# Designing a nanobody against a winged helix-turn-helix regulator

The target is a winged helix-turn-helix transcriptional regulator from Pseudomonadota.

Target sequence: MKAIAHPLRLKILCVLGEDQVSVQEIVEAVGTSQSNISQHLAILRDKGILSARKDANRVFYRVSDRRTLRLILLMREVFCGIPAPT

Starting nanobody, numbered sequentially along its chain: QVQLVESGGGLVQAGGSLRLSCAASGRYSSLKNAGWFRQAPGKEREFVAAIRLRIGSTYYADSVKGRFTISRDNAKNTVYLQMNSLKPEDTAVYYCAAAESSDSEGERLEEYDYWGQGTQVTVSS

Computed backbone of the complex, before any changes:
Amino acid sequence: MKAIAHPLRLKILCVLGEDQVSVQEIVEAVGTSQSNISQHLAILRDKGILSARKDANRVFYRVSDRRTLRLILLMREVFCGIPAPT
Amino acid sequence: QVQLVESGGGLVQAGGSLRLSCAASGRYSSLKNAGWFRQAPGKEREFVAAIRLRIGSTYYADSVKGRFTISRDNAKNTVYLQMNSLKPEDTAVYYCAAAESSDSEGERLEEYDYWGQGTQVTVSS
Repeated sequence: MKAIAHPLRLKILCVLGEDQVSVQEIVEAVGTSQSNISQHLAILRDKGILSARKDANRVFYRVSDRRTLRLILLMREVFCGIPAPT
Repeated sequence: QVQLVESGGGLVQAGGSLRLSCAASGRYSSLKNAGWFRQAPGKEREFVAAIRLRIGSTYYADSVKGRFTISRDNAKNTVYLQMNSLKPEDTAVYYCAAAESSDSEGERLEEYDYWGQGTQVTVSS
């Protein structure tokens, strides 16, 4: 829980959701520097919460920890904002 | 399970603007990515722009960056392409596409499951 108690890391987790998202996309969605995002991604990866995949010159992240994913999905209405259902 | 219908194409003078629309029907909630591709006569279909429908992040081909804007309205199941500062080399049939999954930022044509019929955009000099 401590690894996801940081406001910026919570935003990153909300951006990822159930998807694989590139570092550039995460930077744009969260709205801070790439170096700041990369530091938080490294912390989450080192804790086993995220996994990374390299594709050409890009790096994609996804939530790989099943407990964390369940928390995100449960809390997404409260903490992440809810996109309108389509 | 999803049908896509483009509209908004036409003839415009260089420097002008057009807005393309792509209305989706069917199971819109299954879609993760939408994009625009274009094909000029005698050329391969090429990537123009993509958007992740949930978070709204966008990705553009270098040739259109700064001139074109992709957007979406999930309440209307519609994706848009605002095309500004049009050039004769932008002349092509524009296709809307949508995918239920993506391993990229949306630029890979082979990842798209559904395609519209295309709408012609012609930019005169």

All structures and binding outcomes here are computed, not measured.

## Mutant 1

Does Y to H at binder position 59, in CDR2, make the association less stable?

Prediction: No, it becomes more stable, and this mutant is now the incumbent, the design to build on. Y59 only grazes target R58, whereas H59 packs against target E25 and hydrogen-bonds to it. The smaller polar ring probably suits that carboxylate.

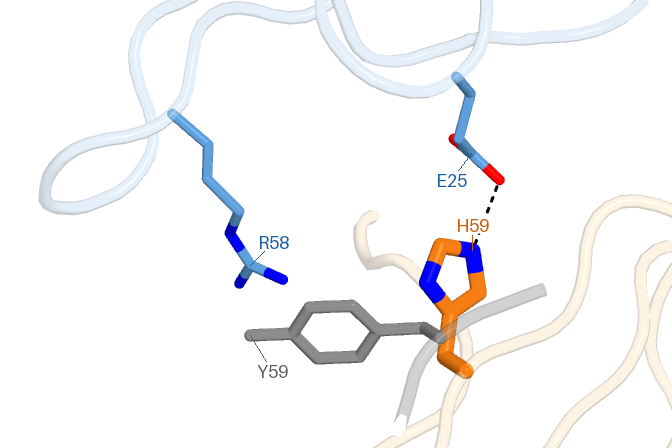
Y to H at position 59, old side chain gray and new orange, with target E25 and R58 in blue. Throughout, dashed lines are the polar contacts of just the one model drawn; some don't hold up in repeat predictions, and the text doesn't count them.

## Mutant 2

Should D to R at position 103, in CDR3, go into affinity maturation?

Prediction: Yes; it seems to boost binding and joins the incumbent. The replacement gives up a hydrogen bond to target Q20 but keeps its backbone bond to target R53 and now packs there. Binder R52 also gains contact with target V21. Added packing may outweigh the like charges.

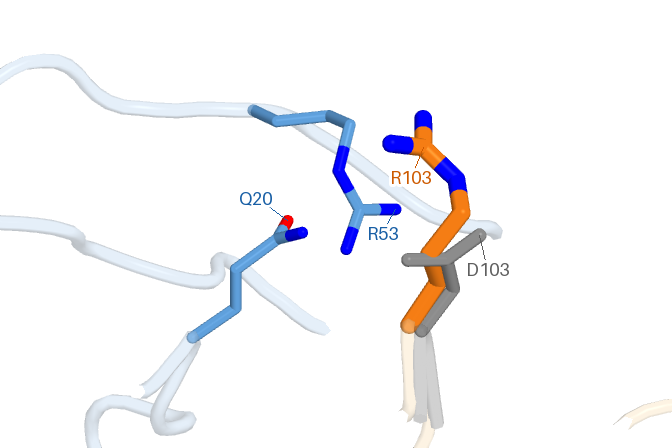
D to R at position 103, with target Q20 and R53.

## Mutant 3

Suppose S to T at position 57 is introduced into CDR2. What happens to binding?

Prediction: Probably little, so the incumbent stays. Threonine preserves serine's hydrogen bond to target E25 and extends packing to target E28 and A29. However, binder E107 loses its salt bridge to target R58, perhaps cancelling the gain.

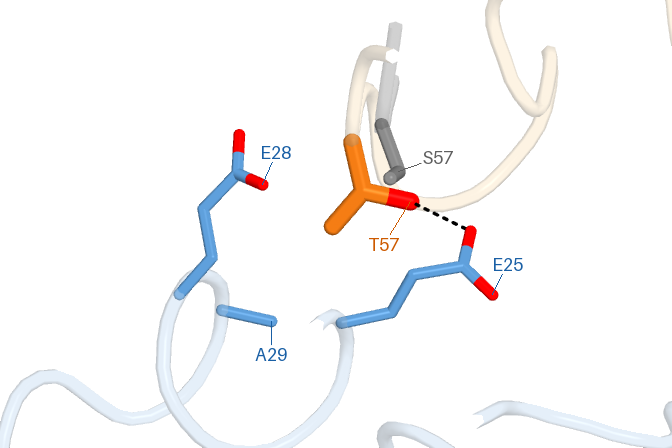
S to T at position 57, with target E25, E28 and A29.

## Mutant 4

With R to N at position 54, in CDR2, is the binder a weaker or stronger partner?

Prediction: Much weaker, it appears. R54 hydrogen-bonds to the target backbone at C14, V15 and L16 and forms a salt bridge with target D19. Asparagine only hydrogen-bonds to D19; it is uncharged and presumably too short to reach that backbone.

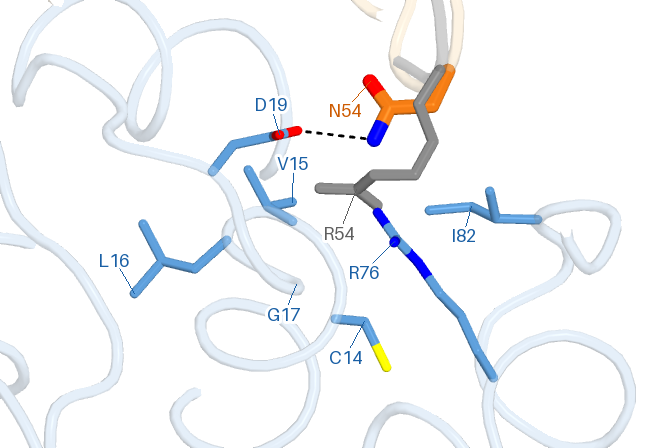
R to N at position 54, with target C14, V15, L16 and D19.

## Mutant 5

Does S to I at position 102, in CDR3, destabilize the complex?

Prediction: Yes, it becomes less stable. Both residues merely brush target Q20, so the contacts do not explain the loss.

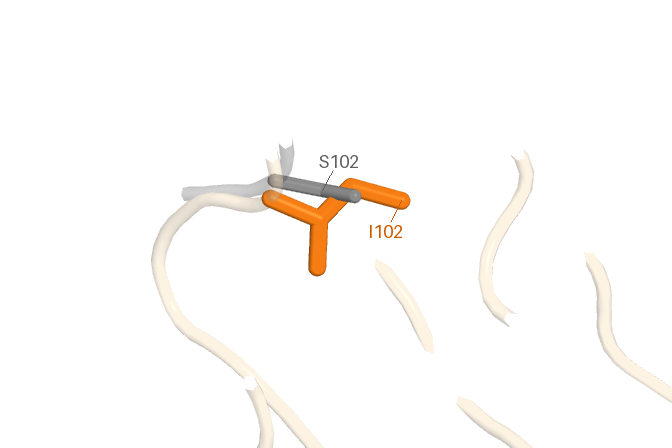
S to I at position 102, with no target residue near enough to draw.

## Mutant 6

Is R to M at binder position 54 worth carrying forward?

Prediction: No; it seems to undermine binding. Methionine trades arginine's backbone bonds and salt bridge for packing against target R76 and I82, and binder K32 loses its own bridge to target D19. Nonpolar contact apparently cannot repay these polar losses.

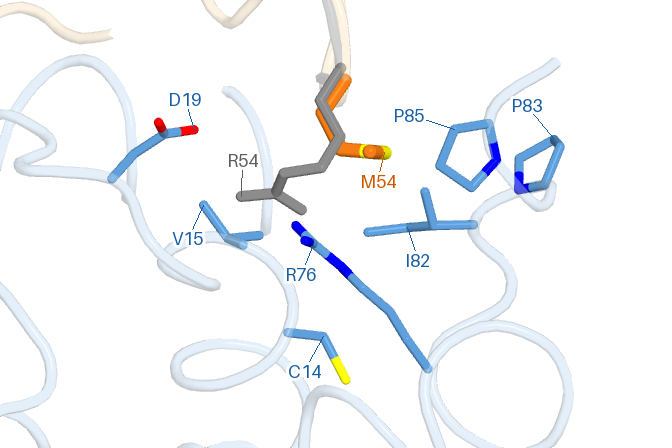
R to M at position 54, with target D19, R76 and I82.

## Mutant 7

Suppose the binder receives K to I at position 32, in CDR1, and E to W at position 105, in CDR3. What follows?

Prediction: Binding likely weakens sharply, and no reliable pose emerges. In the incumbent, K32 pairs with target D19, while E105 pairs with target R58, hydrogen-bonds to target S22 and rests against target F60. Hydrophobic replacements cannot form those salt bridges, though neither can be blamed individually.

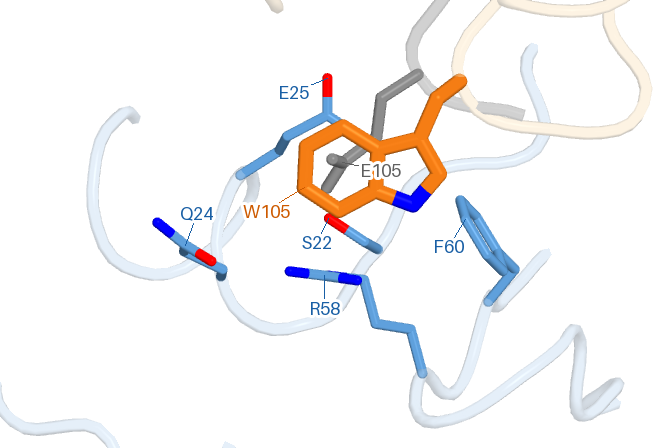
E to W at position 105, with target S22, E25, R58 and F60.

## Mutant 8

Do R to Y at position 52 and S to A at position 57, both in CDR2, make a weaker or stronger partner?

Prediction: Far weaker, apparently, and the binder cannot be placed with confidence. R52 normally hydrogen-bonds to the target's Q20 backbone and forms a salt bridge with its E25, which binder S57 also hydrogen-bonds. Losing the charge and the hydroxyl may leave E25 poorly matched, but this mutant cannot separate their effects.

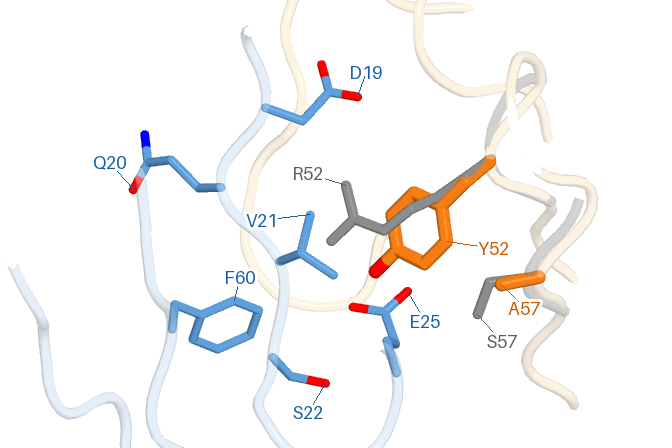
R to Y at position 52 and S to A at position 57, overlaid on the earlier pose, with target Q20, V21 and E25.

## Mutant 9

Does R to S at binder position 52, by itself, make the association less stable?

Prediction: Yes, greatly, leaving no trustworthy pose. Serine lacks the length and charge that arginine brings to target Q20, V21 and E25, which suggests R52 is an anchor.

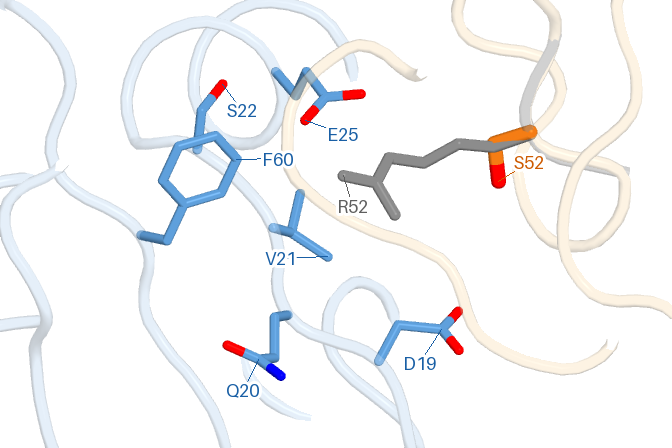
R to S at position 52, overlaid on the earlier pose, with target Q20, V21 and E25.

## Mutant 10

Should R to K at binder position 52 enter affinity maturation?

Prediction: No; binding seems to suffer badly. Lysine retains the salt bridge to target E25 but loses the target's Q20 backbone and V21, while binder R103 stops packing against target R53. Charge alone appears insufficient without arginine's branched hydrogen-bonding tip.

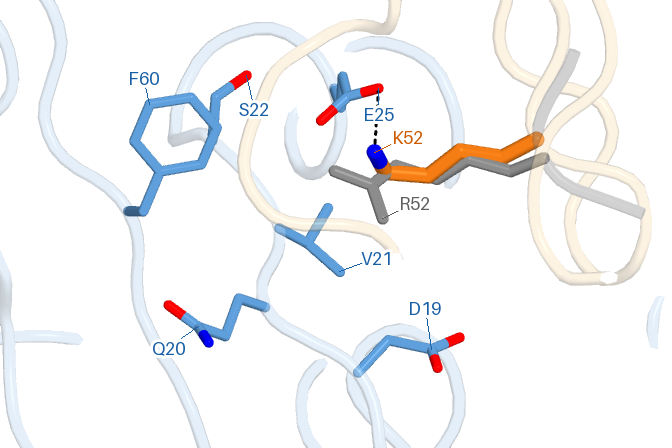
R to K at position 52, with target Q20, V21 and E25.

## Mutant 11

What happens if R to W at position 103 is introduced into the binder?

Prediction: Binding probably weakens. Tryptophan keeps the backbone hydrogen bond to target R53 and removes the like-charge pairing, but loses the packing there. As with aspartate, the missing packing may be what matters.

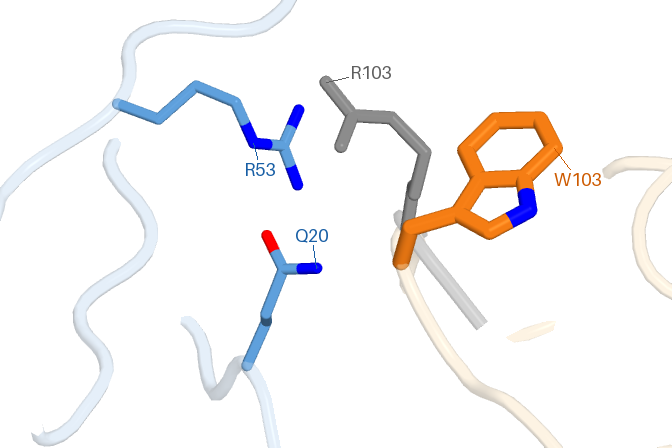
R to W at position 103, with target Q20 and R53.

## Mutant 12

Is the binder with R to P at position 54 a weaker or stronger partner?

Prediction: Much weaker, it seems. Proline cannot donate arginine's hydrogen bonds and only skims target D19, R76 and I82. Binder K32 also loses its salt bridge, and new contact between binder S29 and target P85 evidently falls short of compensating.

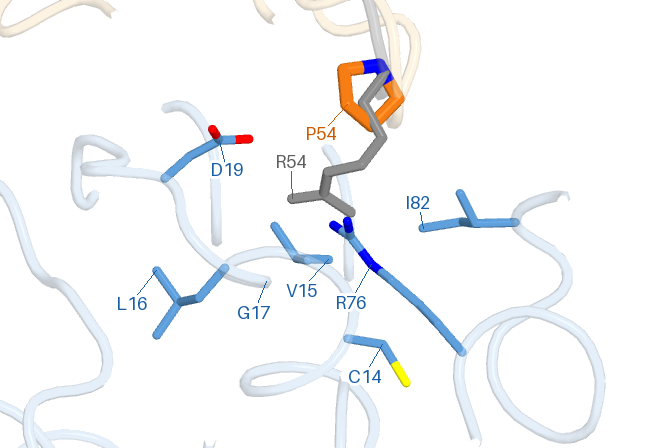
R to P at position 54, with target D19, R76 and I82.

## Mutant 13

Does R to Y at position 108, in CDR3, loosen the association?

Prediction: Yes, by a large margin. Tyrosine hydrogen-bonds to target R58, a like-charged neighbor of the old arginine, but forfeits the salt bridge to target D55. That loss, along with binder R103's packing against target R53, may explain the drop.

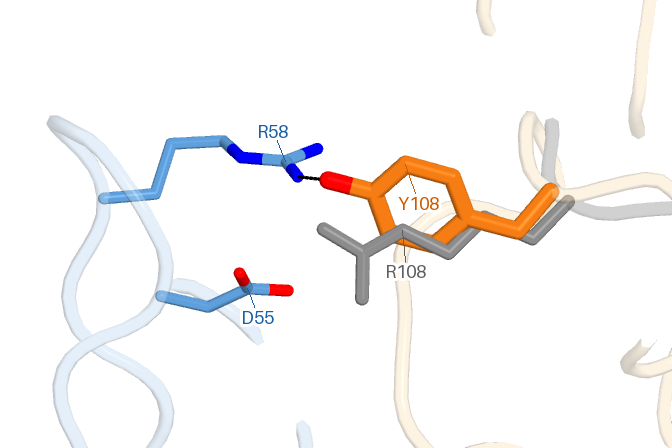
R to Y at position 108, with target D55 and R58.

## Mutant 14

Does R to K at binder position 54 belong in affinity maturation?

Prediction: No; it seems to undermine binding severely. Lysine reproduces neither the bonds to the target's C14–L16 backbone nor the bridge to its D19, and lies near positively charged target R76. Arginine's shape appears essential here too.

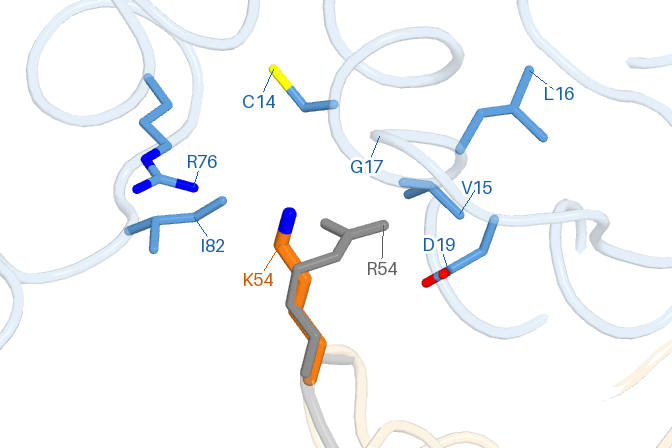
R to K at position 54, with target C14, V15, L16, D19 and R76.

## Mutant 15

Suppose S to V at position 57, in CDR2, accompanies E to L at position 107, in CDR3. How does binding respond?

Prediction: It likely improves, and both replacements join the incumbent. V57 gives up the hydrogen bond to target E25 but packs against E25 and target A29. L107 loses the salt bridge to target R58, hardly contacting it. Binder R52 leaves target V21, while binder S102 gains packing against target D19 and a hydrogen bond to the target's Q20 backbone. The new contacts may outweigh those lost, but neither replacement earns individual credit.

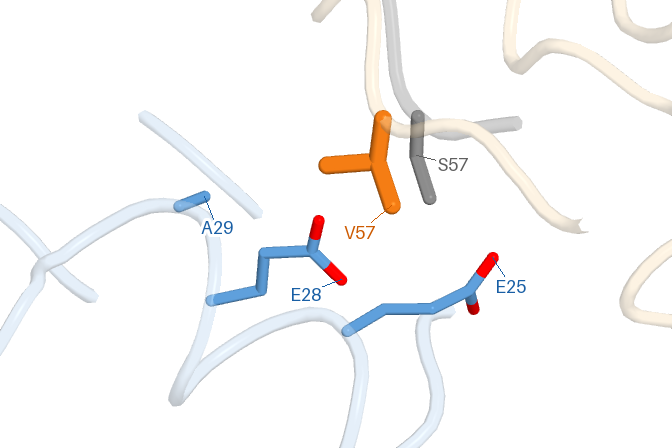
S to V at position 57, with target E25, E28 and A29.

## Mutant 16

In this incumbent, does R to S at position 52 give a weaker or stronger partner?

Prediction: Far weaker, it appears. Arginine's bonds to target Q20 and E25 vanish, and serine makes no lasting contact, presumably for lack of reach. Added packing of binder V57 against target E28 does not rescue it.

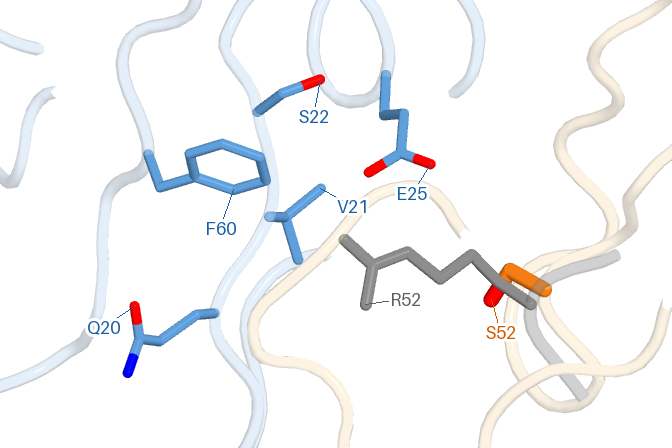
R to S at position 52, with target Q20, V21 and E25.

## Mutant 17

Does S to Y at binder position 102 make the complex less stable?

Prediction: Yes, much less. Tyrosine hydrogen-bonds to target E25 but abandons serine's contacts with target D19 and Q20, and binder E105 stops packing against E25. The ring may be too bulky for serine's place.

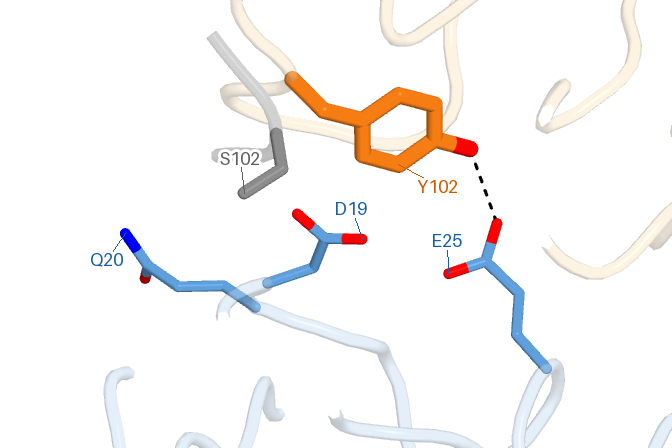
S to Y at position 102, with target D19, Q20 and E25.

## Mutant 18

Should S to V at binder position 102 be adopted?

Prediction: No; it seems to reduce binding. Valine loses the packing against target D19 and the bond to the target's Q20 backbone. Binder R52 regains target V21 and binder S104 hydrogen-bonds to target D55, yet a small polar residue still appears preferable here.

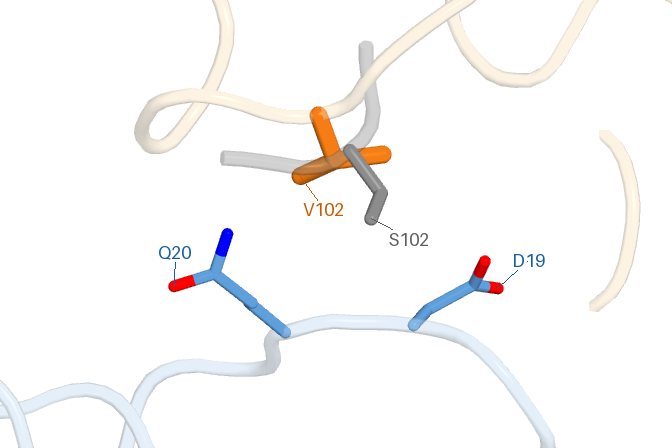
S to V at position 102, with target D19 and Q20.

## What this target wants

The best design is mutant 15, predicted to bind far better than the starting nanobody. It carries S to V at position 57, Y to H at position 59, D to R at position 103 and E to L at position 107.

Final sequence: QVQLVESGGGLVQAGGSLRLSCAASGRYSSLKNAGWFRQAPGKEREFVAAIRLRIGVTHYADSVKGRFTISRDNAKNTVYLQMNSLKPEDTAVYYCAAAESSRSEGLRLEEYDYWGQGTQVTVSS

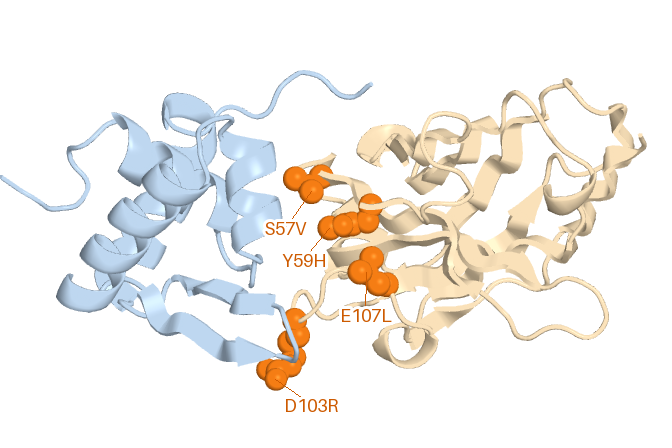
The final complex, target pale blue and binder pale orange, with side chains that differ from the start as orange spheres.

Above all, the predictions favor arginines at binder positions 52 and 54, which pair with target E25 and D19, respectively, while hydrogen-bonding to the target backbone. They also favor binder H59 beside target E25, a small serine at 102, and binder R103 beside target R53. Binder V57 and L107 are supported as a pair.

Binder K32 and E105 supply salt bridges but are tested only together, and binder I55, against target V15, is untested. At binder position 108, arginine is preferred to tyrosine, although it is not among the final contacts.

The predictions argue against replacing either anchoring arginine, even with lysine, and against larger hydrophobic side chains at binder position 102 or tryptophan at 103.